Target, transcription elongation factor 1 homolog from Ecdysozoa (possibly one domain): MGRRKSKRKGAPRKKNIQPLPILFDCPFCNHKQSCEAKLDKAKKIGRITCTVCQEFFQTHINYLTEAIDVFNDWIDACEEEN

Starting binder, a nanobody: EVQLVESGGGLVQAGGSLRLSCAASGSISNVLSMGWYRQAPGKQRVVVASILSSGYTHYSNSVKGRFTISRDNAKNTVYLQMNSLKPEDTAVYYCWLLGYTFESYWGQGTQVTVSS

This is the structural model for those sequences.
Amino acid sequence: MGRRKSKRKGAPRKKNIQPLPILFDCPFCNHKQSCEAKLDKAKKIGRITCTVCQEFFQTHINYLTEAIDVFNDWIDACEEEN
Amino acid sequence: EVQLVESGGGLVQAGGSLRLSCAASGSISNVLSMGWYRQAPGKQRVVVASILSSGYTHYSNSVKGRFTISRDNAKNTVYLQMNSLKPEDTAVYYCWLLGYTFESYWGQGTQVTVSS
């Protein structure tokens, strides 16, 4: 008669619960909610990428910058010559 | 308030060419981009090509080198020159227009059928 063994090497690590990502519409392909901004505040770099068409924008950020600021900078750049 | 009218679709043999046009009319201001999606039977709409108000162009990998998007800013008209057509290009092609406030408009679609 075998015993049931609870044999886990330590407790499984809990996954961090992440808030839903803030997603933006893509100016290049008009796909809704396909763009995610990633802000690296240590390196002071913000990057927003469309997961559908792979177009992206990168800009300098500071500690006050939010995802919407990177998106708005992207839209402003789309008005200018690339 | 904005209306998009596609034209130029039709039936063509593989290897052939078609030129699609999409004219925008109505209360048009502050266009951010225009472009084309297509939807093949039983599939989702997918991006084909787009052009920003700045003139920057984007193409999906499946059409690069074969399709060319262009725009006549004075007419708010976008064109899609489709060369070296394949049966896989068979779809309804939809024109779209995106304004700076992210309001979008869509045409009714034009059928492109490429026979082998």

The site spanned the target's D25–K32 loop, nearby C53 and E55, and a helix carrying F71, I75 and C78 that ended in the acidic run E79–E81. The nanobody met it with all three CDRs and framework residues Y37 and V47. Numbering is sequential along each chain, not an antibody scheme.

All structures and binding effects here were predicted by computation, not measured. Each candidate was built from and compared with the parent, the best design up to that point.

## Candidate 1

S54K replaced a CDR2 serine that only grazed target C78–N82. Computed against the parent, it was about flat for binding and was not kept. The lysine rested against target E79, apparently to little benefit.

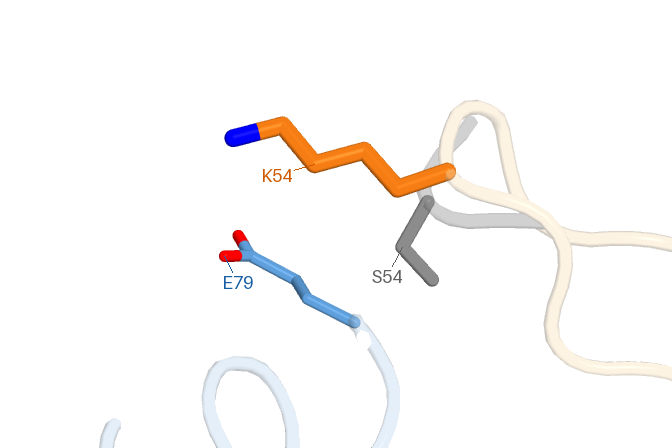
S54K beside target E79, with the old side chain gray, the new one orange and the target blue. The close-ups each come from a single predicted structure, whose polar contacts are dashed; the text goes by what most predictions agree on, which may be fewer bonds.

## Candidate 2

L52R replaced a CDR2 leucine lying against target F28 and C78. Predicted affinity decreased sharply. No reliable pose emerged, plausibly because a charge suited this nonpolar patch poorly.

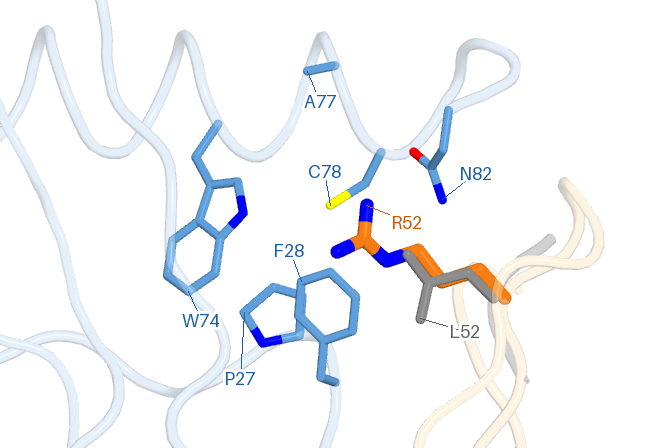
L52R overlaid on the parent's pose near target F28 and C78.

## Candidate 3

L52D+S54T changed the same leucine and the serine near target C78–N82. With both applied, modelled binding went far down. The binder could not be placed with confidence. Burying aspartate against target F28 was the likelier cost, though neither replacement was isolated.

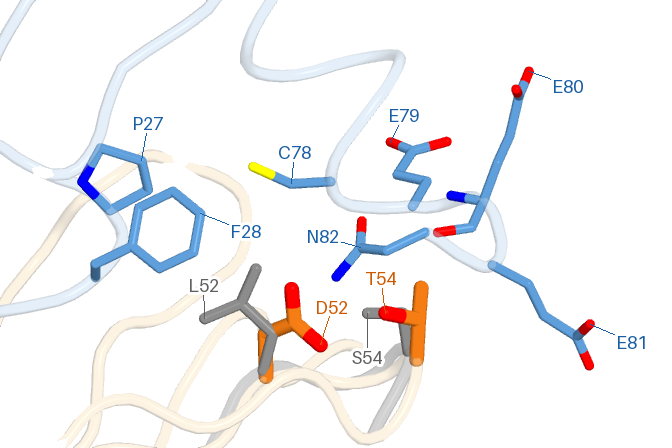
L52D+S54T overlaid on the parent's pose near target F28, C78 and E79.

## Candidate 4

S33N+L98F altered CDR1's S33, hydrogen-bonded to the target P27 backbone, and CDR3's L98, which touched target P27 and N30. The computed result was strongly negative for binding, with no dependable pose. Either larger side chain may have crowded the target loop.

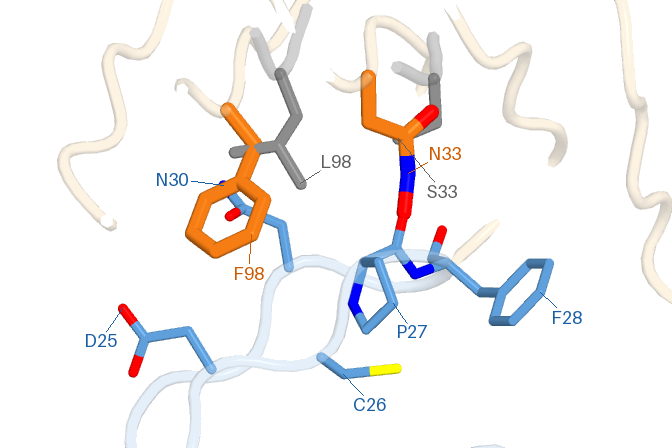
S33N+L98F beside target P27, F28 and N30.

## Candidate 5

Y100V+F102P removed two CDR3 rings: Y100 lay against target I75 and E79, and F102 against target D25, P27, F71 and I75. Expected affinity fell steeply, and the pose became uncertain. Lost aromatic packing or proline's backbone restriction could have been responsible.

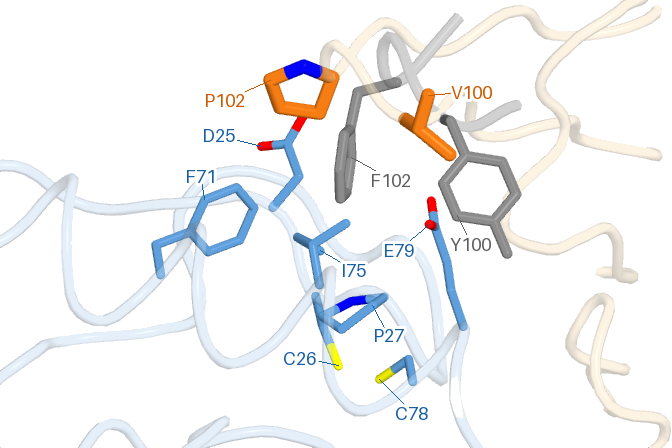
Y100V+F102P beside target P27, F71, I75 and E79.

## Candidate 6

S54D put an acid in place of the serine bordering target C78–N82. Once it was applied, predicted binding dropped greatly, leaving no trustworthy pose. Repulsion from target E79–E81 seemed likely, since lysine had been tolerated here.

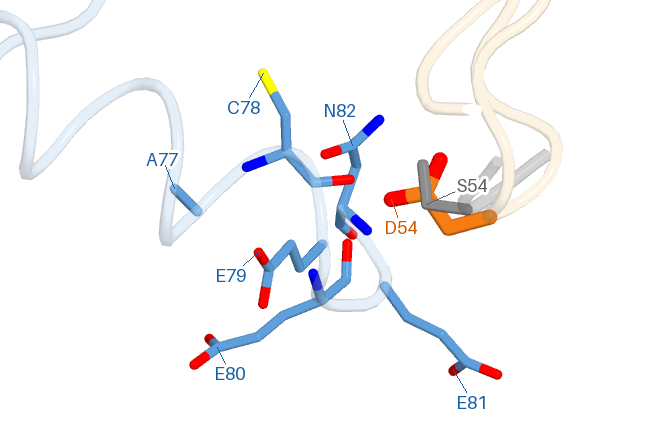
S54D overlaid on the parent's pose near target E79, E80 and E81.

## Candidate 7

L52F+Y56R changed two CDR2 residues touching target F28. L52 also met target C78, while Y56 touched and hydrogen-bonded to target E55. Computed against the parent, the pair was positive for binding and became the new parent.

F52 covered target P27, F28 and C78, and R56 lay along target F28 and C78 without the E55 bond. Binder L32 and S54 gained contact with target E79, and binder S53 hydrogen-bonded to it. Fuller nonpolar packing and added positive charge near an acidic surface could both have helped.

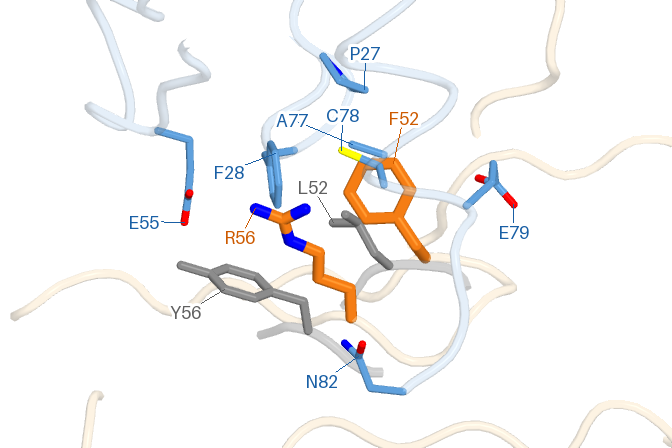
L52F+Y56R beside target P27, F28, E55 and C78.

## Candidate 8

R56Y restored tyrosine where arginine touched target F28 and C78, leaving binder F52 in place. Predicted affinity decreased relative to the parent. Tyrosine kept those neighbours, but binder S53 lost its bond to target E79, and binder F102 lost target I75. Arginine thus appeared to contribute in its own right, perhaps through charge.

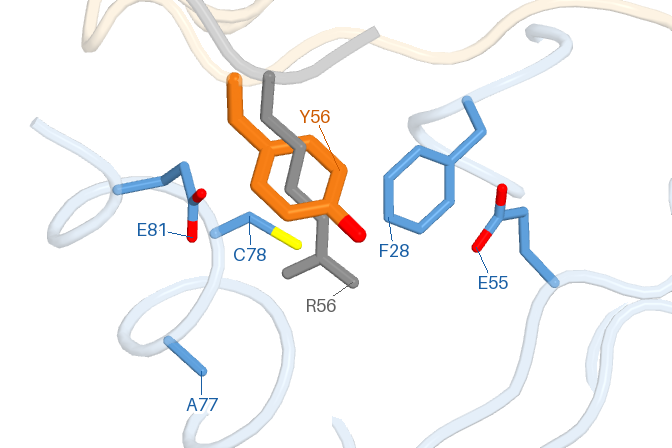
R56Y beside target F28, E55 and C78.

## Candidate 9

L32F enlarged a CDR1 leucine resting on target I75 and E79. With this replacement, modelled binding went down sharply. No convincing pose remained, suggesting too little room for a rigid ring against the helix.

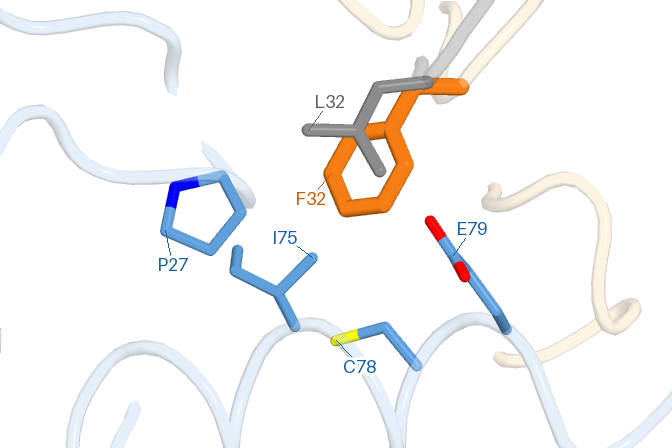
L32F beside target I75 and E79.

## Candidate 10

W96Y+S104T changed CDR3's W96, which covered target F28, C29 and N30, and S104, which skimmed target N30 and K32. The pair computed as heavily negative for binding, and its placement was unresolved. Losing tryptophan's broad face was the more plausible cause, but the effects were not separated.

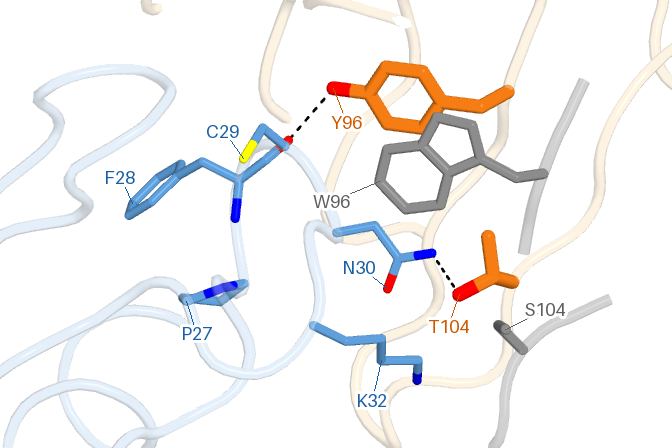
W96Y+S104T beside target F28, C29, N30 and K32.

## Candidate 11

S50D replaced a CDR2 serine hydrogen-bonded to the target F28 backbone. Expected affinity decreased greatly, with no reliable pose. Aspartate probably could not reproduce the hydroxyl's bond and would have been costly to bury.

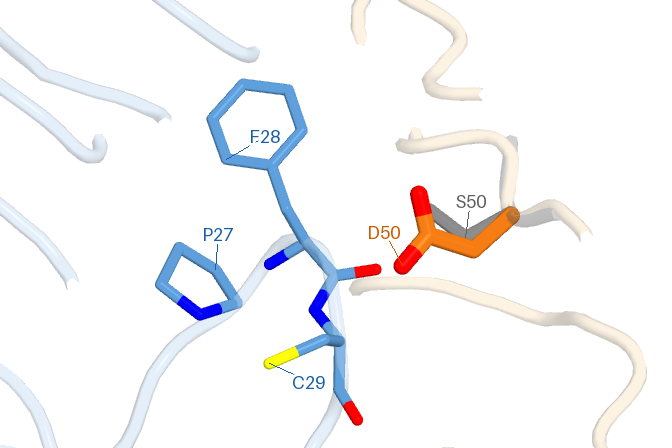
S50D overlaid on the parent's pose near target P27, F28 and C29.

## Candidate 12

S50L gave the same hydrogen-bonding position a nonpolar side chain. When it was applied, predicted binding went far down and the pose was again uncertain. Together, the two replacements suggested a tight space suited to a small hydroxyl.

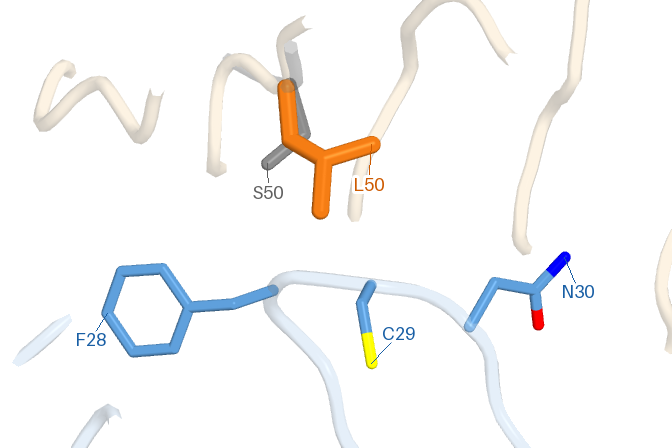
S50L overlaid on the parent's pose near target F28, C29 and N30.

## Candidate 13

F52W enlarged the ring covering target P27, F28 and C78. Computed against the parent, it was strongly negative for binding. No credible pose was found, perhaps because tryptophan overfilled a space that accepted leucine or phenylalanine.

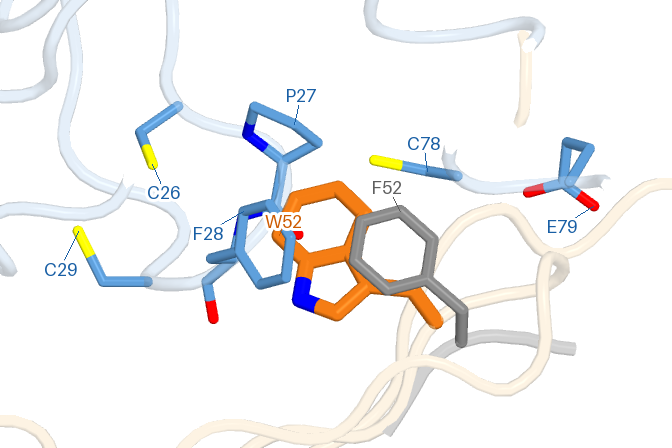
F52W overlaid on the parent's pose near target P27, F28 and C78.

## Candidate 14

Y100R replaced a CDR3 tyrosine that had no stable target contact in this parent. Predicted affinity increased, and the replacement was carried forward. R100 lay against target E79 and formed a salt bridge with it, while binder S53 lost its bond there. The charge pairing apparently outweighed that loss.

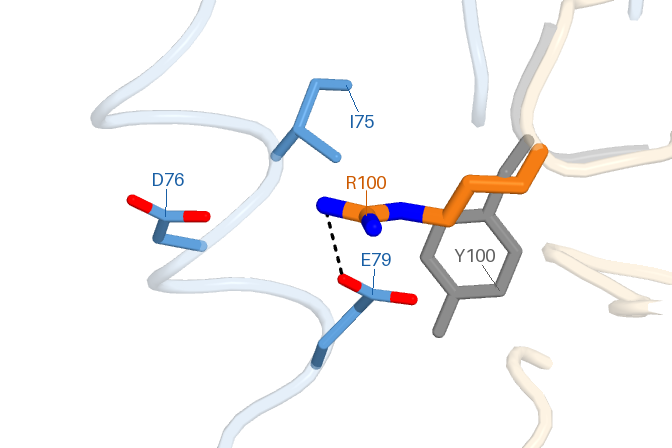
Y100R beside target I75, D76 and E79.

## Candidate 15

M34T+T101S changed a CDR1 and a CDR3 residue, neither in steady contact with the target. With both applied, modelled binding fell steeply.

Neither new residue engaged the target. Binder F102 lost a backbone hydrogen bond to target K32, while binder S104 gained a bond to target N30. The cost looked indirect: this methionine usually points into a nanobody's core, so replacing it may have shifted the loops.

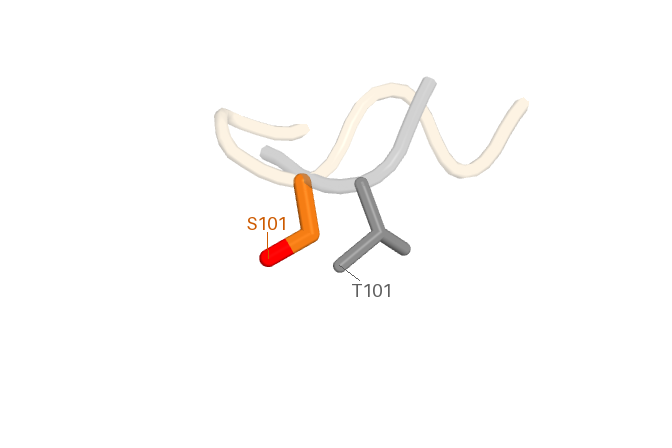
T101S, with no target residue close enough to draw.

## Candidate 16

G99L added a side chain at a CDR3 glycine with no lasting target contact. The computed outcome was positive for binding, and this candidate became the parent. L99 made no steady contact either, but neighbouring R100 now reached target I75. Leucine may have helped by restricting the loop's flexibility.

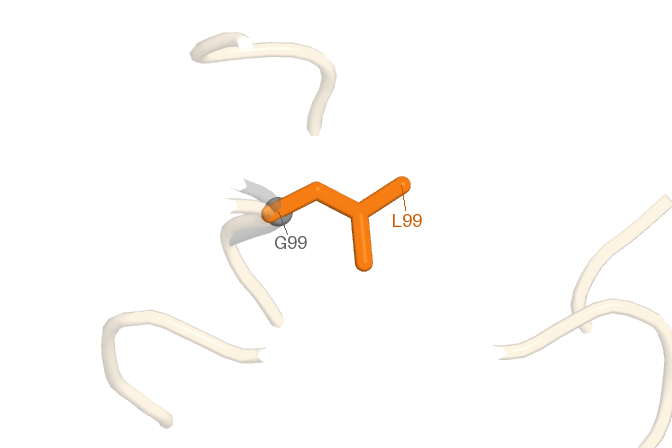
G99L, with no target residue within drawing range.

## Candidate 17

F102K replaced the residue whose ring met target D25, P27, F71 and I75 and whose backbone bonded to target K32. Expected affinity decreased sharply, and no dependable pose remained. Lysine presumably could not substitute for a ring on this largely hydrophobic patch.

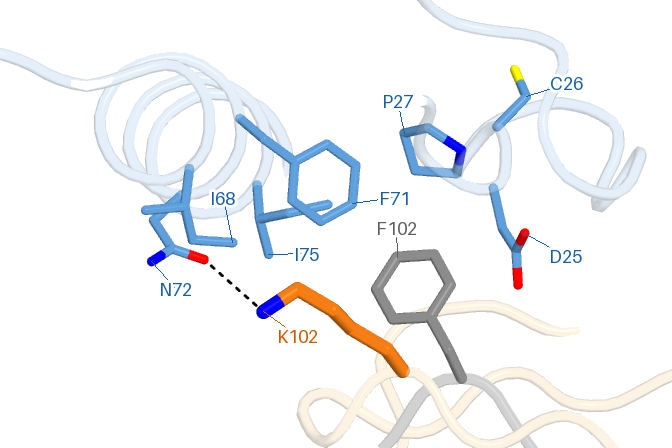
F102K beside target D25, P27, F71 and I75.

## Candidate 18

M34T+S54K changed the noncontacting methionine and a serine that now touched target E79 and hydrogen-bonded to the target C78 backbone. With the pair applied, predicted binding went down.

K54 met target E79 and N82 without that bond, and binder R100 lost target I75. Binder R56 gained a salt bridge to target E55, and binder L98 gained target N30, evidently without compensating. M34T was a suspect, having appeared in two weaker candidates, but was never tested alone.

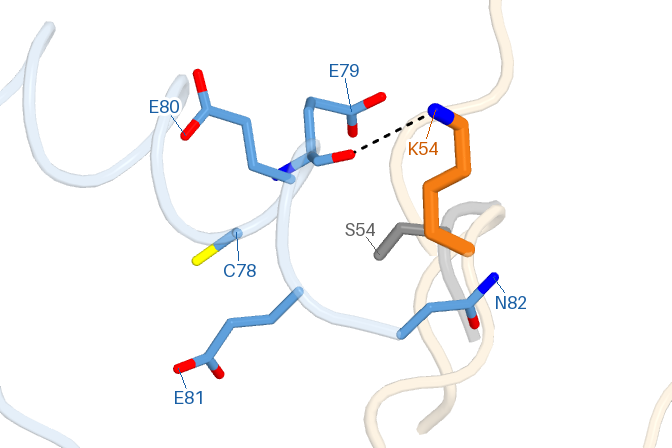
S54K beside target C78, E79 and N82.

## Candidate 19

F52G+R100A removed the ring on target P27, F28 and C78, and the arginine that touched target I75 and by now formed salt bridges with target D76 and E79. Computed against the parent, it was severely negative for binding. The binder had no reliable placement, probably reflecting lost packing, lost charge pairing or both.

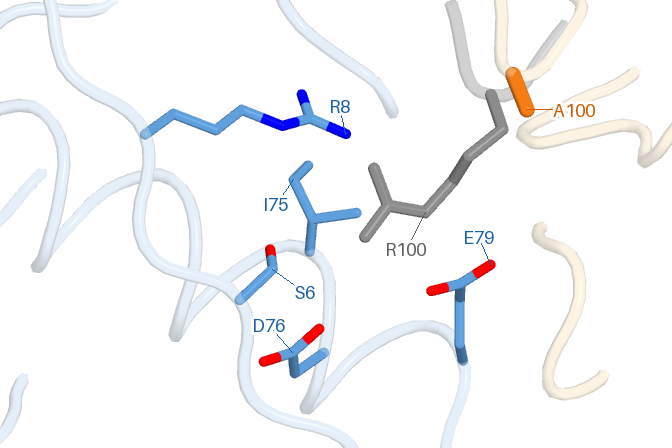
R100A overlaid on the parent's pose near target I75, D76 and E79.

## Final design

The best design was candidate 16, carrying L52F+Y56R+G99L+Y100R. Its predicted binding was far better than the starting nanobody's, with moderate confidence in the modelled interface.

Final sequence: EVQLVESGGGLVQAGGSLRLSCAASGSISNVLSMGWYRQAPGKQRVVVASIFSSGRTHYSNSVKGRFTISRDNAKNTVYLQMNSLKPEDTAVYYCWLLLRTFESYWGQGTQVTVSS

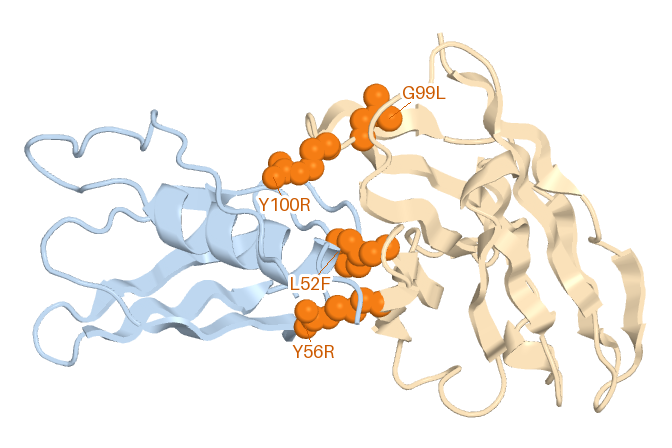
The final complex, with the target pale blue, the binder pale orange and the changed side chains as orange spheres.

## What the target wanted

The predictions favored closely fitted hydrophobic side chains: binder F52 on target P27, F28 and C78, binder W96 along target F28–N30, binder F102 on target P27, F71 and I75, and binder L32 against the helix. Small binder serines at 33 and 50, together with Y37, hydrogen-bonded to the target loop's backbone, while binder H58 bonded to target E55.

Around that core, they favored arginine at binder positions 56 and 100, the latter pairing with target D76 and E79, and leucine over glycine at binder position 99. Positive charge helped only in particular places, since lysine at binder position 54 brought no predicted gain.

On the binder, the predictions argued against charge at 50, 52 or 102, an acid at 54, and extra bulk beyond L32, S50 or F52. With less certainty, because the replacements came in pairs, they also favored leaving S33, M34, W96 and L98 alone.